# Designing a minibinder against a SWIM-type domain-containing protein

The target is a bacterial SWIM-type domain-containing protein.

Target sequence: MDLPIVVSMNPMLYTDRSGQKWAVSGEHWVEVPDALTLDEVGKYMIVEQRETPAVSRDVRSWQVQGSKGNTYTVTDNGGTWTCTCPGFGWRRKCKHVEAQKNESR

Starting binder sequence: NLEERMRALFSNPEMRRALLNLRLSMRVLRRMLRRAGYSEREVREMVRDFQEQMVDMMEEIVRNQ

In silico complex, binder last:
């Protein structure tokens, strides 16, 4: 299986009774290391980009590099900032958005 | 108690999709456990453990908004 896999919903972490940790989203189950935190889950599962309502074509996007060589997209849609990294999916903020905001001002 | 917690999460529009998605995860888990030979009682207990951990995580996300 090629990792990371694409999922439709933010993954969650589950530790089974044997101590094995899993990243879980919908029908997808992937074994992960015990030390994996939710911030690192993007190595195993990436959330498919959610369609946003077409408000305007005045959207700015940047490609940013993750810590493992992955590329994430930071988007500013009329002042609403998003990122494709797993951390943003769960927290509504991440270091990539914060860094891009600072550089754009 | 767990059922009440899930009902509360279900009324939150942001969590409703996550809960529906969780049902898909549980279906796969039951299949895997039954295929591995666990009894129905064991399957129920392990699925409940999974649900509990997931609900804890979802409540933490809501609490930290």
């Amino acid at each position: 299986m090629d990792l990371p896999i694409v999922v439709s919903m933010n993954p969650m972490l589950y530790t089974d009774r044997s101590g094995q940790k899993w990243a879980v989203s919908g029908e997808h189950w992937v074994e992960v290391p015990d030390a994996l935190t939710l911030d690192e889950v993007g190595k195993y599962m990436i959330v498919e980009q959610r369609e946003t309502p077409a408000v305007s074509r005045d959207v700015r996007s940047w490609q940013v590099q993750g810590s493992k060589g992955n590329t994430y997209t930071v988007t500013d849609n009329g002042g609403t900032w998003t990122c494709t990294c797993p951390g943003f999916g769960w927290r509504r903020k991440c270091k990539h958005v914060e860094a891009q905001k600072n550089e754009s001002r | 108690n767990l059922e009440e917690r899930m009902r509360a999460l279900f009324s939150n529009p942001e969590m409703r999709r996550a809960l529906l998605n969780l049902r898909l995860s549980m279906r796969v888990l039951r299949r895997m456990l039954r295929r591995a030979g666990y009894s129905e009682r064991e399957v129920r207990e392990m699925v409940r453990d999974f649900q509990e951990q997931m609900v804890d995580m979802m409540e933490e996300i809501v609490r930290n908004q």

All structures and outcomes here are computed predictions, and none has been tested by experiment.

## Where helices 2 and 3 meet the target

When introduced into the starting binder, p.Ser25Phe + p.Leu29Ile + p.Met58Phe severely impairs predicted binding. Originally, binder Ser25 hydrogen-bonds to the backbone of target Gly26, binder Ser25 and Leu29 rest against target Trp29, and binder Met58 lies on target Met12. The variant cannot be placed reliably on the target, so its contacts are unknown. The new rings may be too bulky, but no single replacement can be blamed. The starting design remains the baseline, the design on which the next variant is built and against which it is judged.

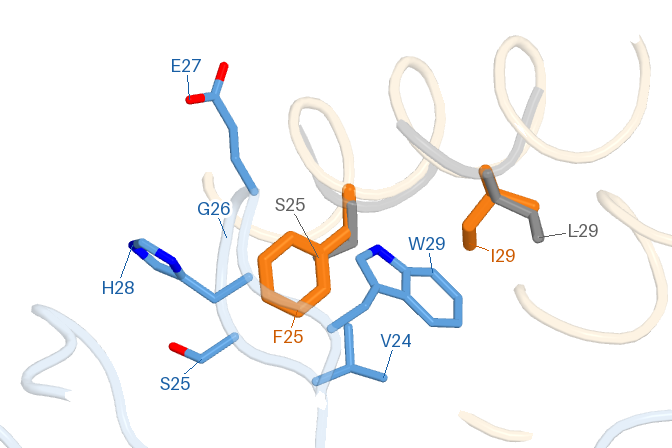
p.Ser25Phe + p.Leu29Ile laid onto the earlier pose, with old side chains in gray, new ones in orange and target residues Val24 to Trp29 in blue. The close-ups each come from a single predicted structure, whose polar contacts are dashed; the text follows the consensus of the predictions, so the two can differ.

Consider p.Met57Gln. Relative to the baseline, predicted affinity is raised. In helix 3, binder Met57 packs against target Met12 and Leu13. Glutamine keeps that packing and adds a hydrogen bond to the Leu13 backbone. An amide of similar reach probably suits this stretch of strand, even though binder Asp49 loses its hydrogen bond to target Tyr14. This variant becomes the baseline.

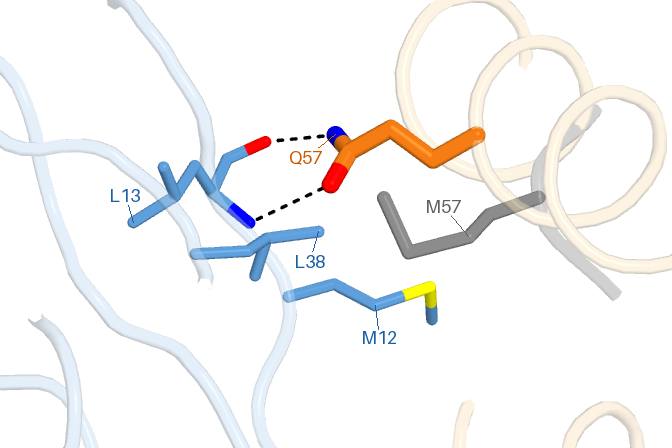
p.Met57Gln beside target Met12, Leu13 and Leu38.

## Charged side chains near target Arg91 and Arg17

Introducing p.Glu14Ala into the binder keeps its predicted affinity about the same. Binder Glu14, in helix 2, only grazes target Trp90 and Arg91, and alanine still grazes Trp90. The glutamate apparently contributes little despite the positive charge nearby. The replacement is not kept.

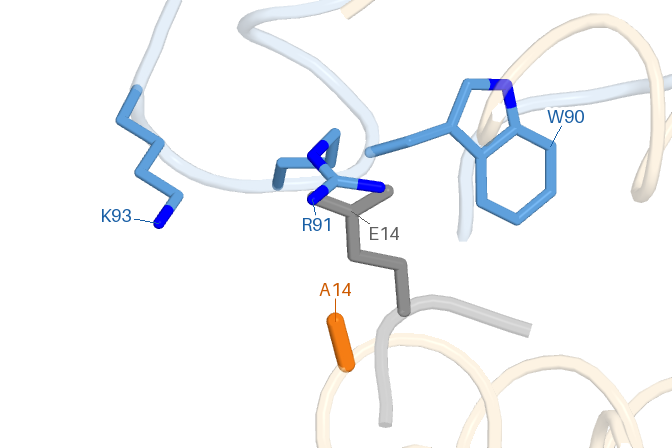
p.Glu14Ala near target Trp90, Arg91 and Lys93.

The binder carrying p.Glu45Asp roughly matches the baseline in modelled binding. Binder Glu45, in helix 3, forms a salt bridge with target Arg17. Aspartate has the same charge but is shorter and hardly reaches the arginine, which suggests that the bridge is dispensable. The baseline stands.

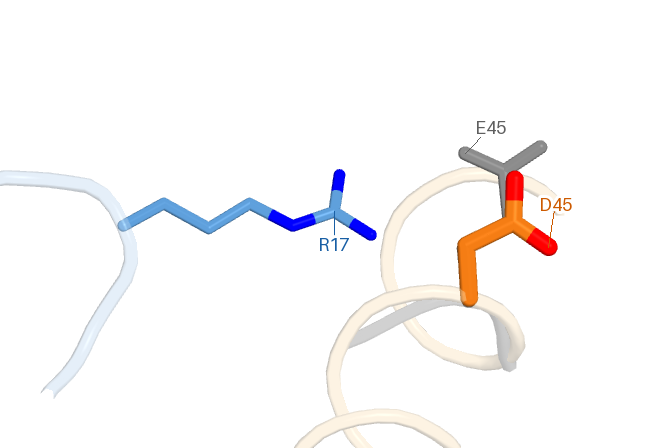
p.Glu45Asp opposite target Arg17.

When introduced into this binder, p.Glu45Trp has essentially no effect on predicted binding. The salt bridge gives way to a glancing contact with target Arg17. An aromatic ring can stack on arginine, but no close pairing appears here, and Glu45 stays.

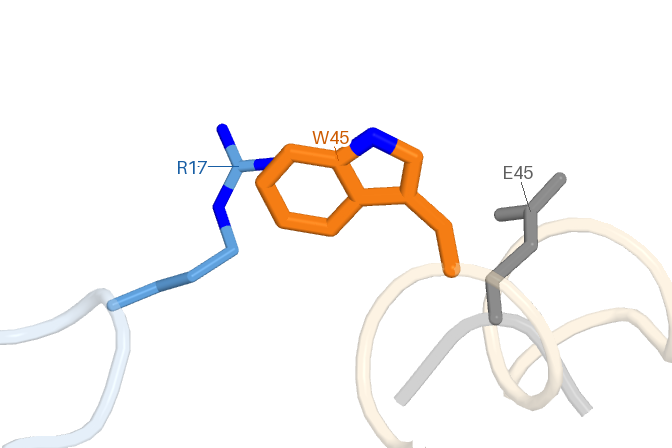
p.Glu45Trp opposite target Arg17.

Consider p.Glu45Arg. Relative to the baseline, computed affinity is neither clearly raised nor lowered. A positive charge now sits close to target Arg17 in place of the salt bridge. Since even charge reversal is tolerated, this is probably a peripheral position where water screens the charges. The baseline is unchanged.

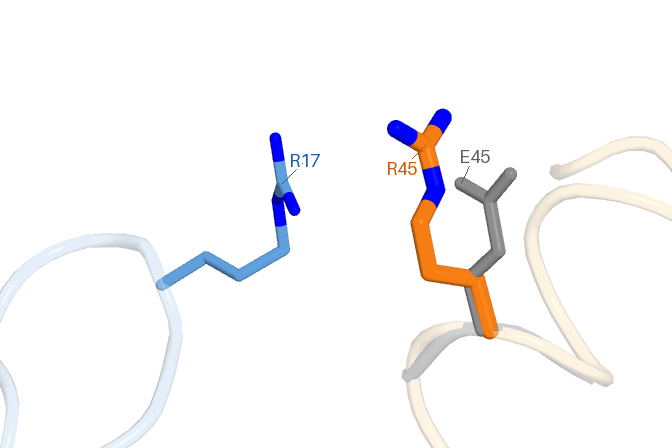
p.Glu45Arg near target Arg17, with the old binder laid onto the new pose.

## Helix 2 along the target loops at Asn10 and Gly26

Introducing p.Asn12Glu + p.Ala18Glu + p.Ser25Ala raises the binder's predicted affinity. Binder position 12, in a loop, has no stable target contact before or after. Binder Ala18 only brushes target Met9 and Trp90, whereas the longer Glu18 hydrogen-bonds to target Asn10 and packs against both Asn10 and Trp90. Binder Ala25 gives up the serine's side-chain hydrogen bond to target Gly26 but keeps the bond between their backbones.

Elsewhere, binder Asn21 gains a hydrogen bond to the target Asn10 backbone, and binder Leu24 settles against target Met9 and Glu27, while binder Gln57 leaves target Met12. Helix 2 seems to seat more closely, although the credit cannot be divided among the replacements. All three enter the baseline.

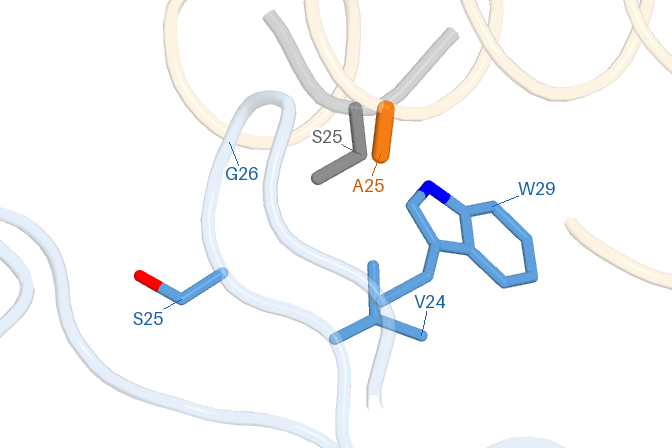
p.Ser25Ala beside target Val24, Ser25, Gly26 and Trp29.

The binder carrying p.Ala25Val + p.Asp49Tyr + p.Gln65Asp falls far below the baseline in predicted binding. Binder Val25 touches target Gly26 but lacks the backbone hydrogen bond. Binder Tyr49 lies against target Tyr14, Asp16 and Arg17, where aspartate made only faint contact, and the binder's last residue moves from target Gly87 to Cys94. Meanwhile, binder Arg17 loses target Ser8 and Met9, and binder Asn21 loses its bond to target Asn10. The branched valine may push helix 2 out of place, but this variant does not isolate it. The baseline is retained.

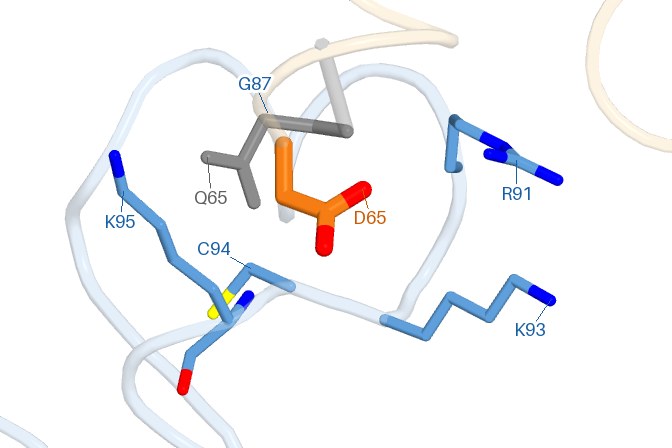
p.Gln65Asp among target Gly87, Arg91, Lys93, Cys94 and Lys95.

## Contacts around target Met9, Arg17 and Trp90

When introduced together, p.Leu20Asp + p.Glu45Trp + p.Ile61Lys greatly impairs modelled binding. Binder positions 20 and 45 only skim target Met9 and Arg17, respectively, both before and after. Binder Lys61 contacts target Leu38 and Trp90 as isoleucine did, but brings a charge to a hydrophobic patch. The backbone bond from binder Ala25 to target Gly26 disappears, as does the salt bridge from binder Arg27 to target Glu27. Trp45 alone was neutral earlier, so suspicion falls on the lysine and on the aspartate, a poor helix former. None is kept.

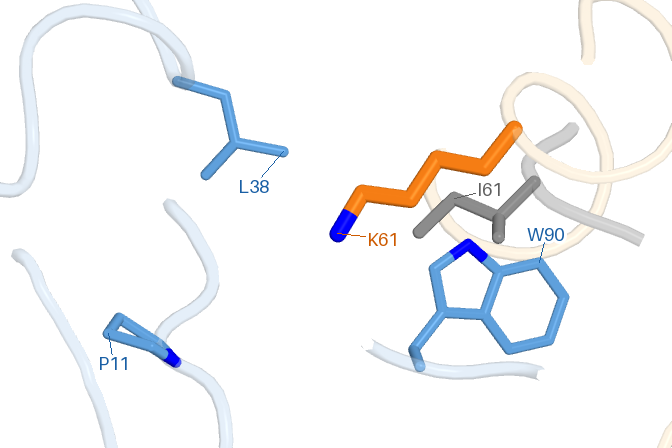
p.Ile61Lys beside target Pro11, Leu38 and Trp90.

Consider p.Met46Leu. Expected affinity stays about level with the baseline. Either side chain at this helix 3 position packs against target Arg17, so leucine appears an adequate nonpolar substitute. Binder Asp49 gains a salt bridge to the same arginine without evident benefit, and Met46 remains.

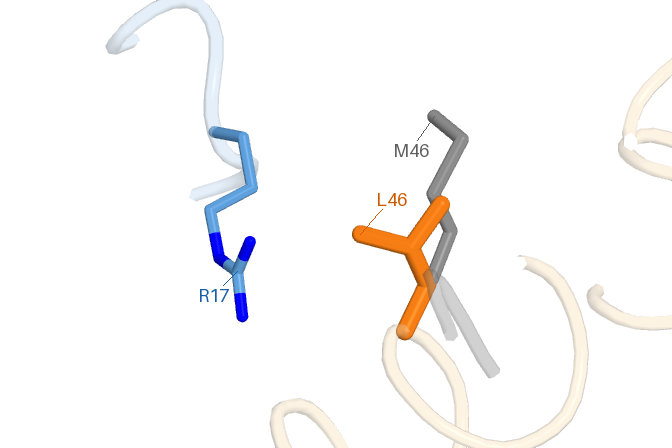
p.Met46Leu beside target Arg17.

## The binder's C-terminus

Introducing p.Glu18Ile + p.Met46Ile + p.Gln65Phe lowers predicted affinity. Binder Ile18 still meets target Trp90 but cannot hydrogen-bond through its side chain to target Asn10, while binder Ile46 keeps the contact with target Arg17. Where binder Gln65 rested on target Gly87, Phe65 spreads over Tyr72, Cys85, Pro86, Gly87 and His96 and forms a backbone hydrogen bond with target Lys95. However, binder Met15 leaves target Trp90, and binder Arg17 leaves target Ser8 and Met9. The losses along helix 2 plausibly outweigh the gains at the terminus, and the variant is dropped.

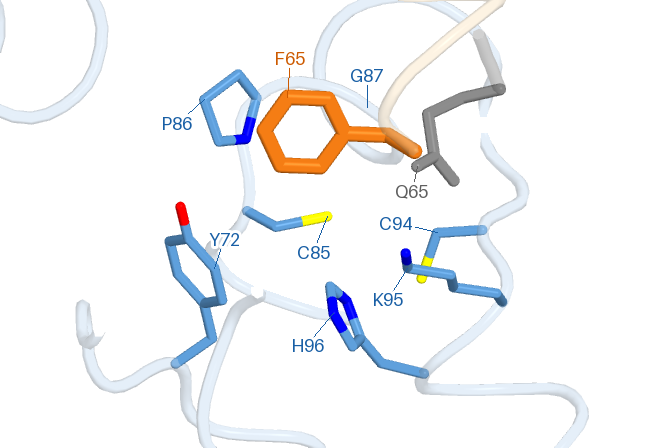
p.Gln65Phe among target Tyr72, Cys85 to Gly87 and Cys94 to His96.

The binder carrying p.Gln65Gly is about equal to the baseline in computed binding. It trades side-chain contact with target Gly87 for a backbone hydrogen bond with target Lys95. The exchange may be even, or a mobile chain end may simply matter little. Gln65 stays.

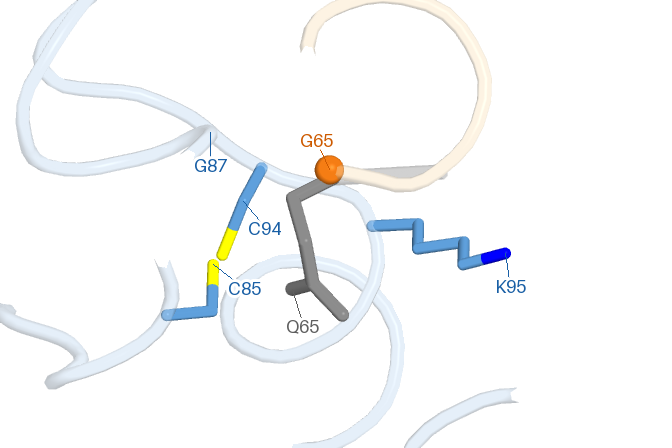
p.Gln65Gly near target Cys85, Gly87, Cys94 and Lys95, with the old binder laid onto the new pose.

## The surface formed by target Gly26, Met12 and Tyr14

When introduced into this binder, p.Ala25Tyr sharply impairs predicted binding. The tyrosine contacts target Met9, Ser25 and Gly26 and hydrogen-bonds to the Gly26 backbone, but the direct bond between the backbones is lost. Binder Arg17 again lets go of target Ser8 and Met9. This replacement isolates position 25, and the likely explanation is that a large side chain prevents the close approach of helix 2. The baseline keeps alanine.

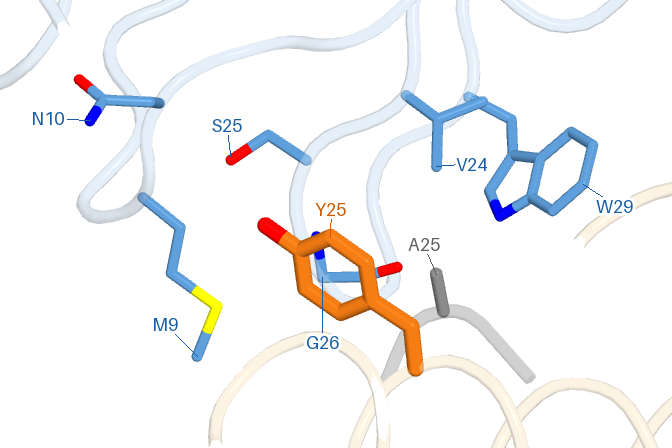
p.Ala25Tyr among target Met9, Asn10, Val24, Ser25, Gly26 and Trp29.

Consider p.Glu18Lys + p.Asp49His + p.Met58Glu. Relative to the baseline, modelled affinity is lowered. Binder Lys18 retains target Trp90 but loses Asn10. Binder His49, unlike the loosely placed aspartate, hydrogen-bonds to target Tyr14 and lies against Tyr14, Asp16 and Arg17. Binder Glu58 makes no lasting target contact, whereas methionine packed against target Met12 and Trp90. The losses at 18 and 58 could each account for the decline, and the variant is set aside.

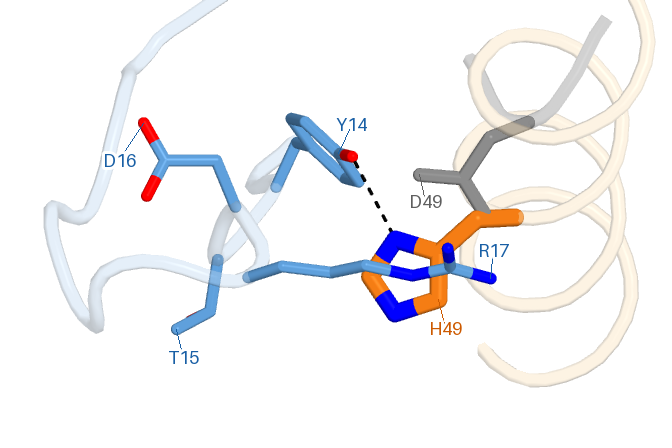
p.Asp49His beside target Tyr14, Thr15, Asp16 and Arg17.

Introducing p.Glu18Leu + p.Met46Glu + p.Phe50Tyr lowers the binder's expected affinity. Binder Leu18 touches target Met9 and Trp90, but neither it nor binder Asn21 now bonds to target Asn10. Binder Glu46 adds a salt bridge with target Arg17 and a hydrogen bond to target Tyr14. Binder Tyr50 holds target Tyr14 and Trp29 but loses Val24. The new polar contacts apparently do not repay these losses, perhaps because polar groups must shed water to enter an interface. The baseline stands.

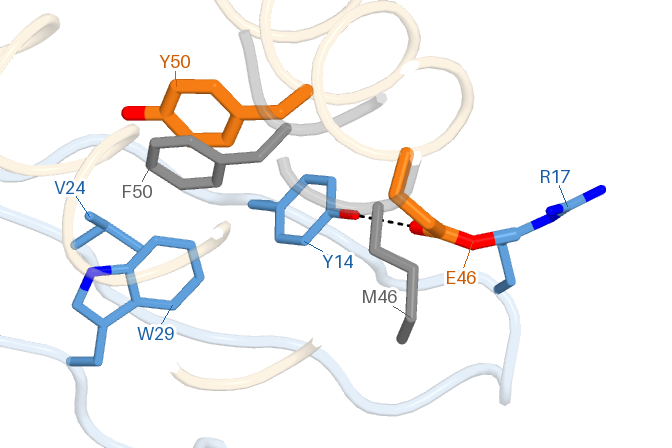
p.Met46Glu + p.Phe50Tyr beside target Tyr14, Arg17, Val24 and Trp29.

The binder carrying p.Met58Pro underperforms the baseline by a wide margin in predicted binding. Proline loses the packing against target Met12 and Trp90, the binder shifts on the target, and binder Met15 and Ile61 also come off Trp90. Proline lacks the backbone amide hydrogen that a helix needs, so distortion of helix 3 may compound the loss of the methionine. It is not carried forward.

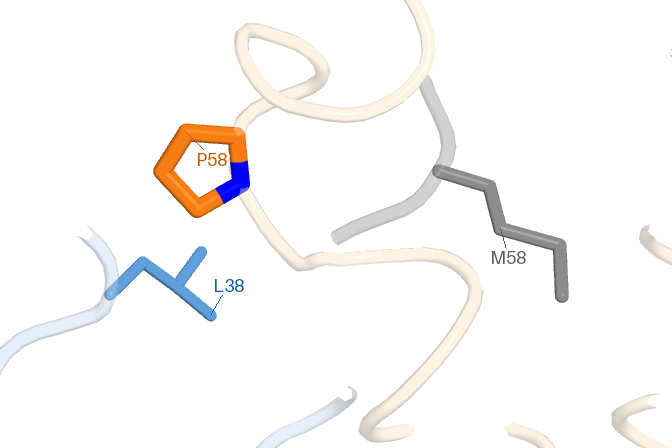
p.Met58Pro near target Leu38, with the old binder laid onto the new pose.

When introduced into this binder, p.Ala25Arg + p.Leu29Phe + p.Phe50Met impairs computed binding. Binder Arg25 reaches target Met9, Met12 and the Asn10 backbone, but forfeits the backbone bond with target Gly26. Binder Phe29 adds target Tyr14 to its Trp29 contact, and binder Met50 keeps the partners of the phenylalanine. As in the Val25 variant, binder Arg17 and Asn21 lose their hydrogen bonds to target Ser8 and Asn10. That resemblance points to bulk at position 25, without clearing the other replacements. The baseline is unchanged.

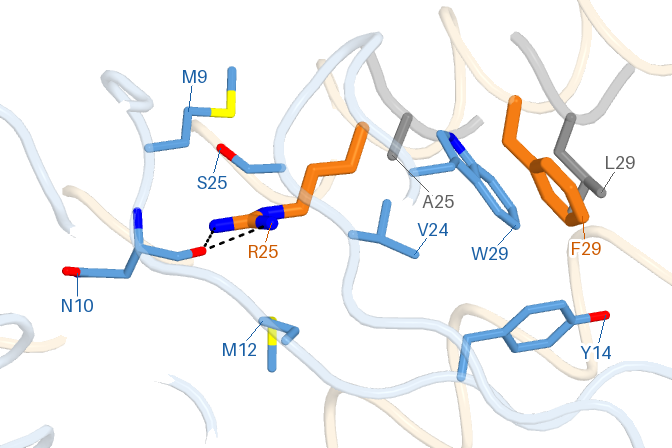
p.Ala25Arg + p.Leu29Phe among target Met9, Asn10, Met12, Tyr14, Val24, Ser25 and Trp29.

## The interface as a whole

The best design carries p.Asn12Glu + p.Ala18Glu + p.Ser25Ala + p.Met57Gln. It is predicted to bind far better than the starting design, and its interface is modelled with confidence.

Final binder sequence: NLEERMRALFSEPEMRRELLNLRLAMRVLRRMLRRAGYSEREVREMVRDFQEQMVDQMEEIVRNQ

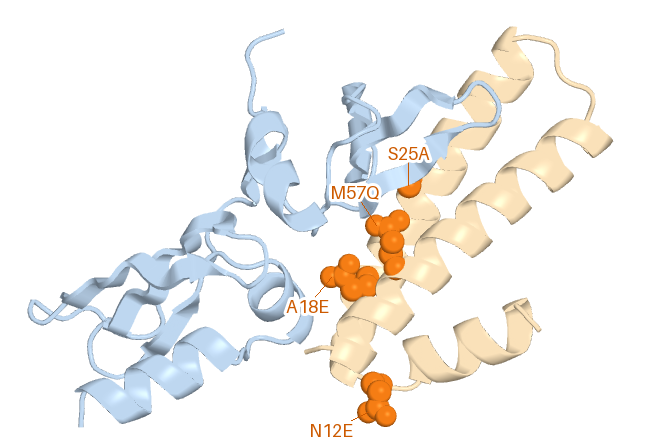
The final complex, with the target in pale blue, the binder in pale orange and side chains that differ from the start as orange spheres.

On helix 2, the predictions favor a close fit to the target's loops. A small residue at binder position 25, alanine in the best design, allows a backbone hydrogen bond with target Gly26. Binder Arg17, Glu18 and Asn21 supply hydrogen bonds to target Ser8 and Asn10, although the evidence for glutamate at 18 comes only from combined replacements. Further along, binder Arg27 pairs with target Glu27, and nonpolar Val28, Leu29 and Met32 cover target Trp29.

On helix 3, they favor glutamine at 57, which both packs against target Leu13 and bonds to its backbone. Hydrophobic side chains surround it: binder Phe50 and Met54 on target Tyr14, binder Met58 on target Met12 and Trp90, and binder Ile61 on target Leu38 and Trp90. Binder positions 14, 45, 46 and 65 tolerate the single replacements tried.

The predictions disfavor bulk at 25 and proline at 58, and, less certainly, charge at 20, 58 or 61. Extra contacts at 49 or 65 do not rescue the variants that carry them, so the helix 2 hydrogen bonds and the helix 3 packing appear to come first.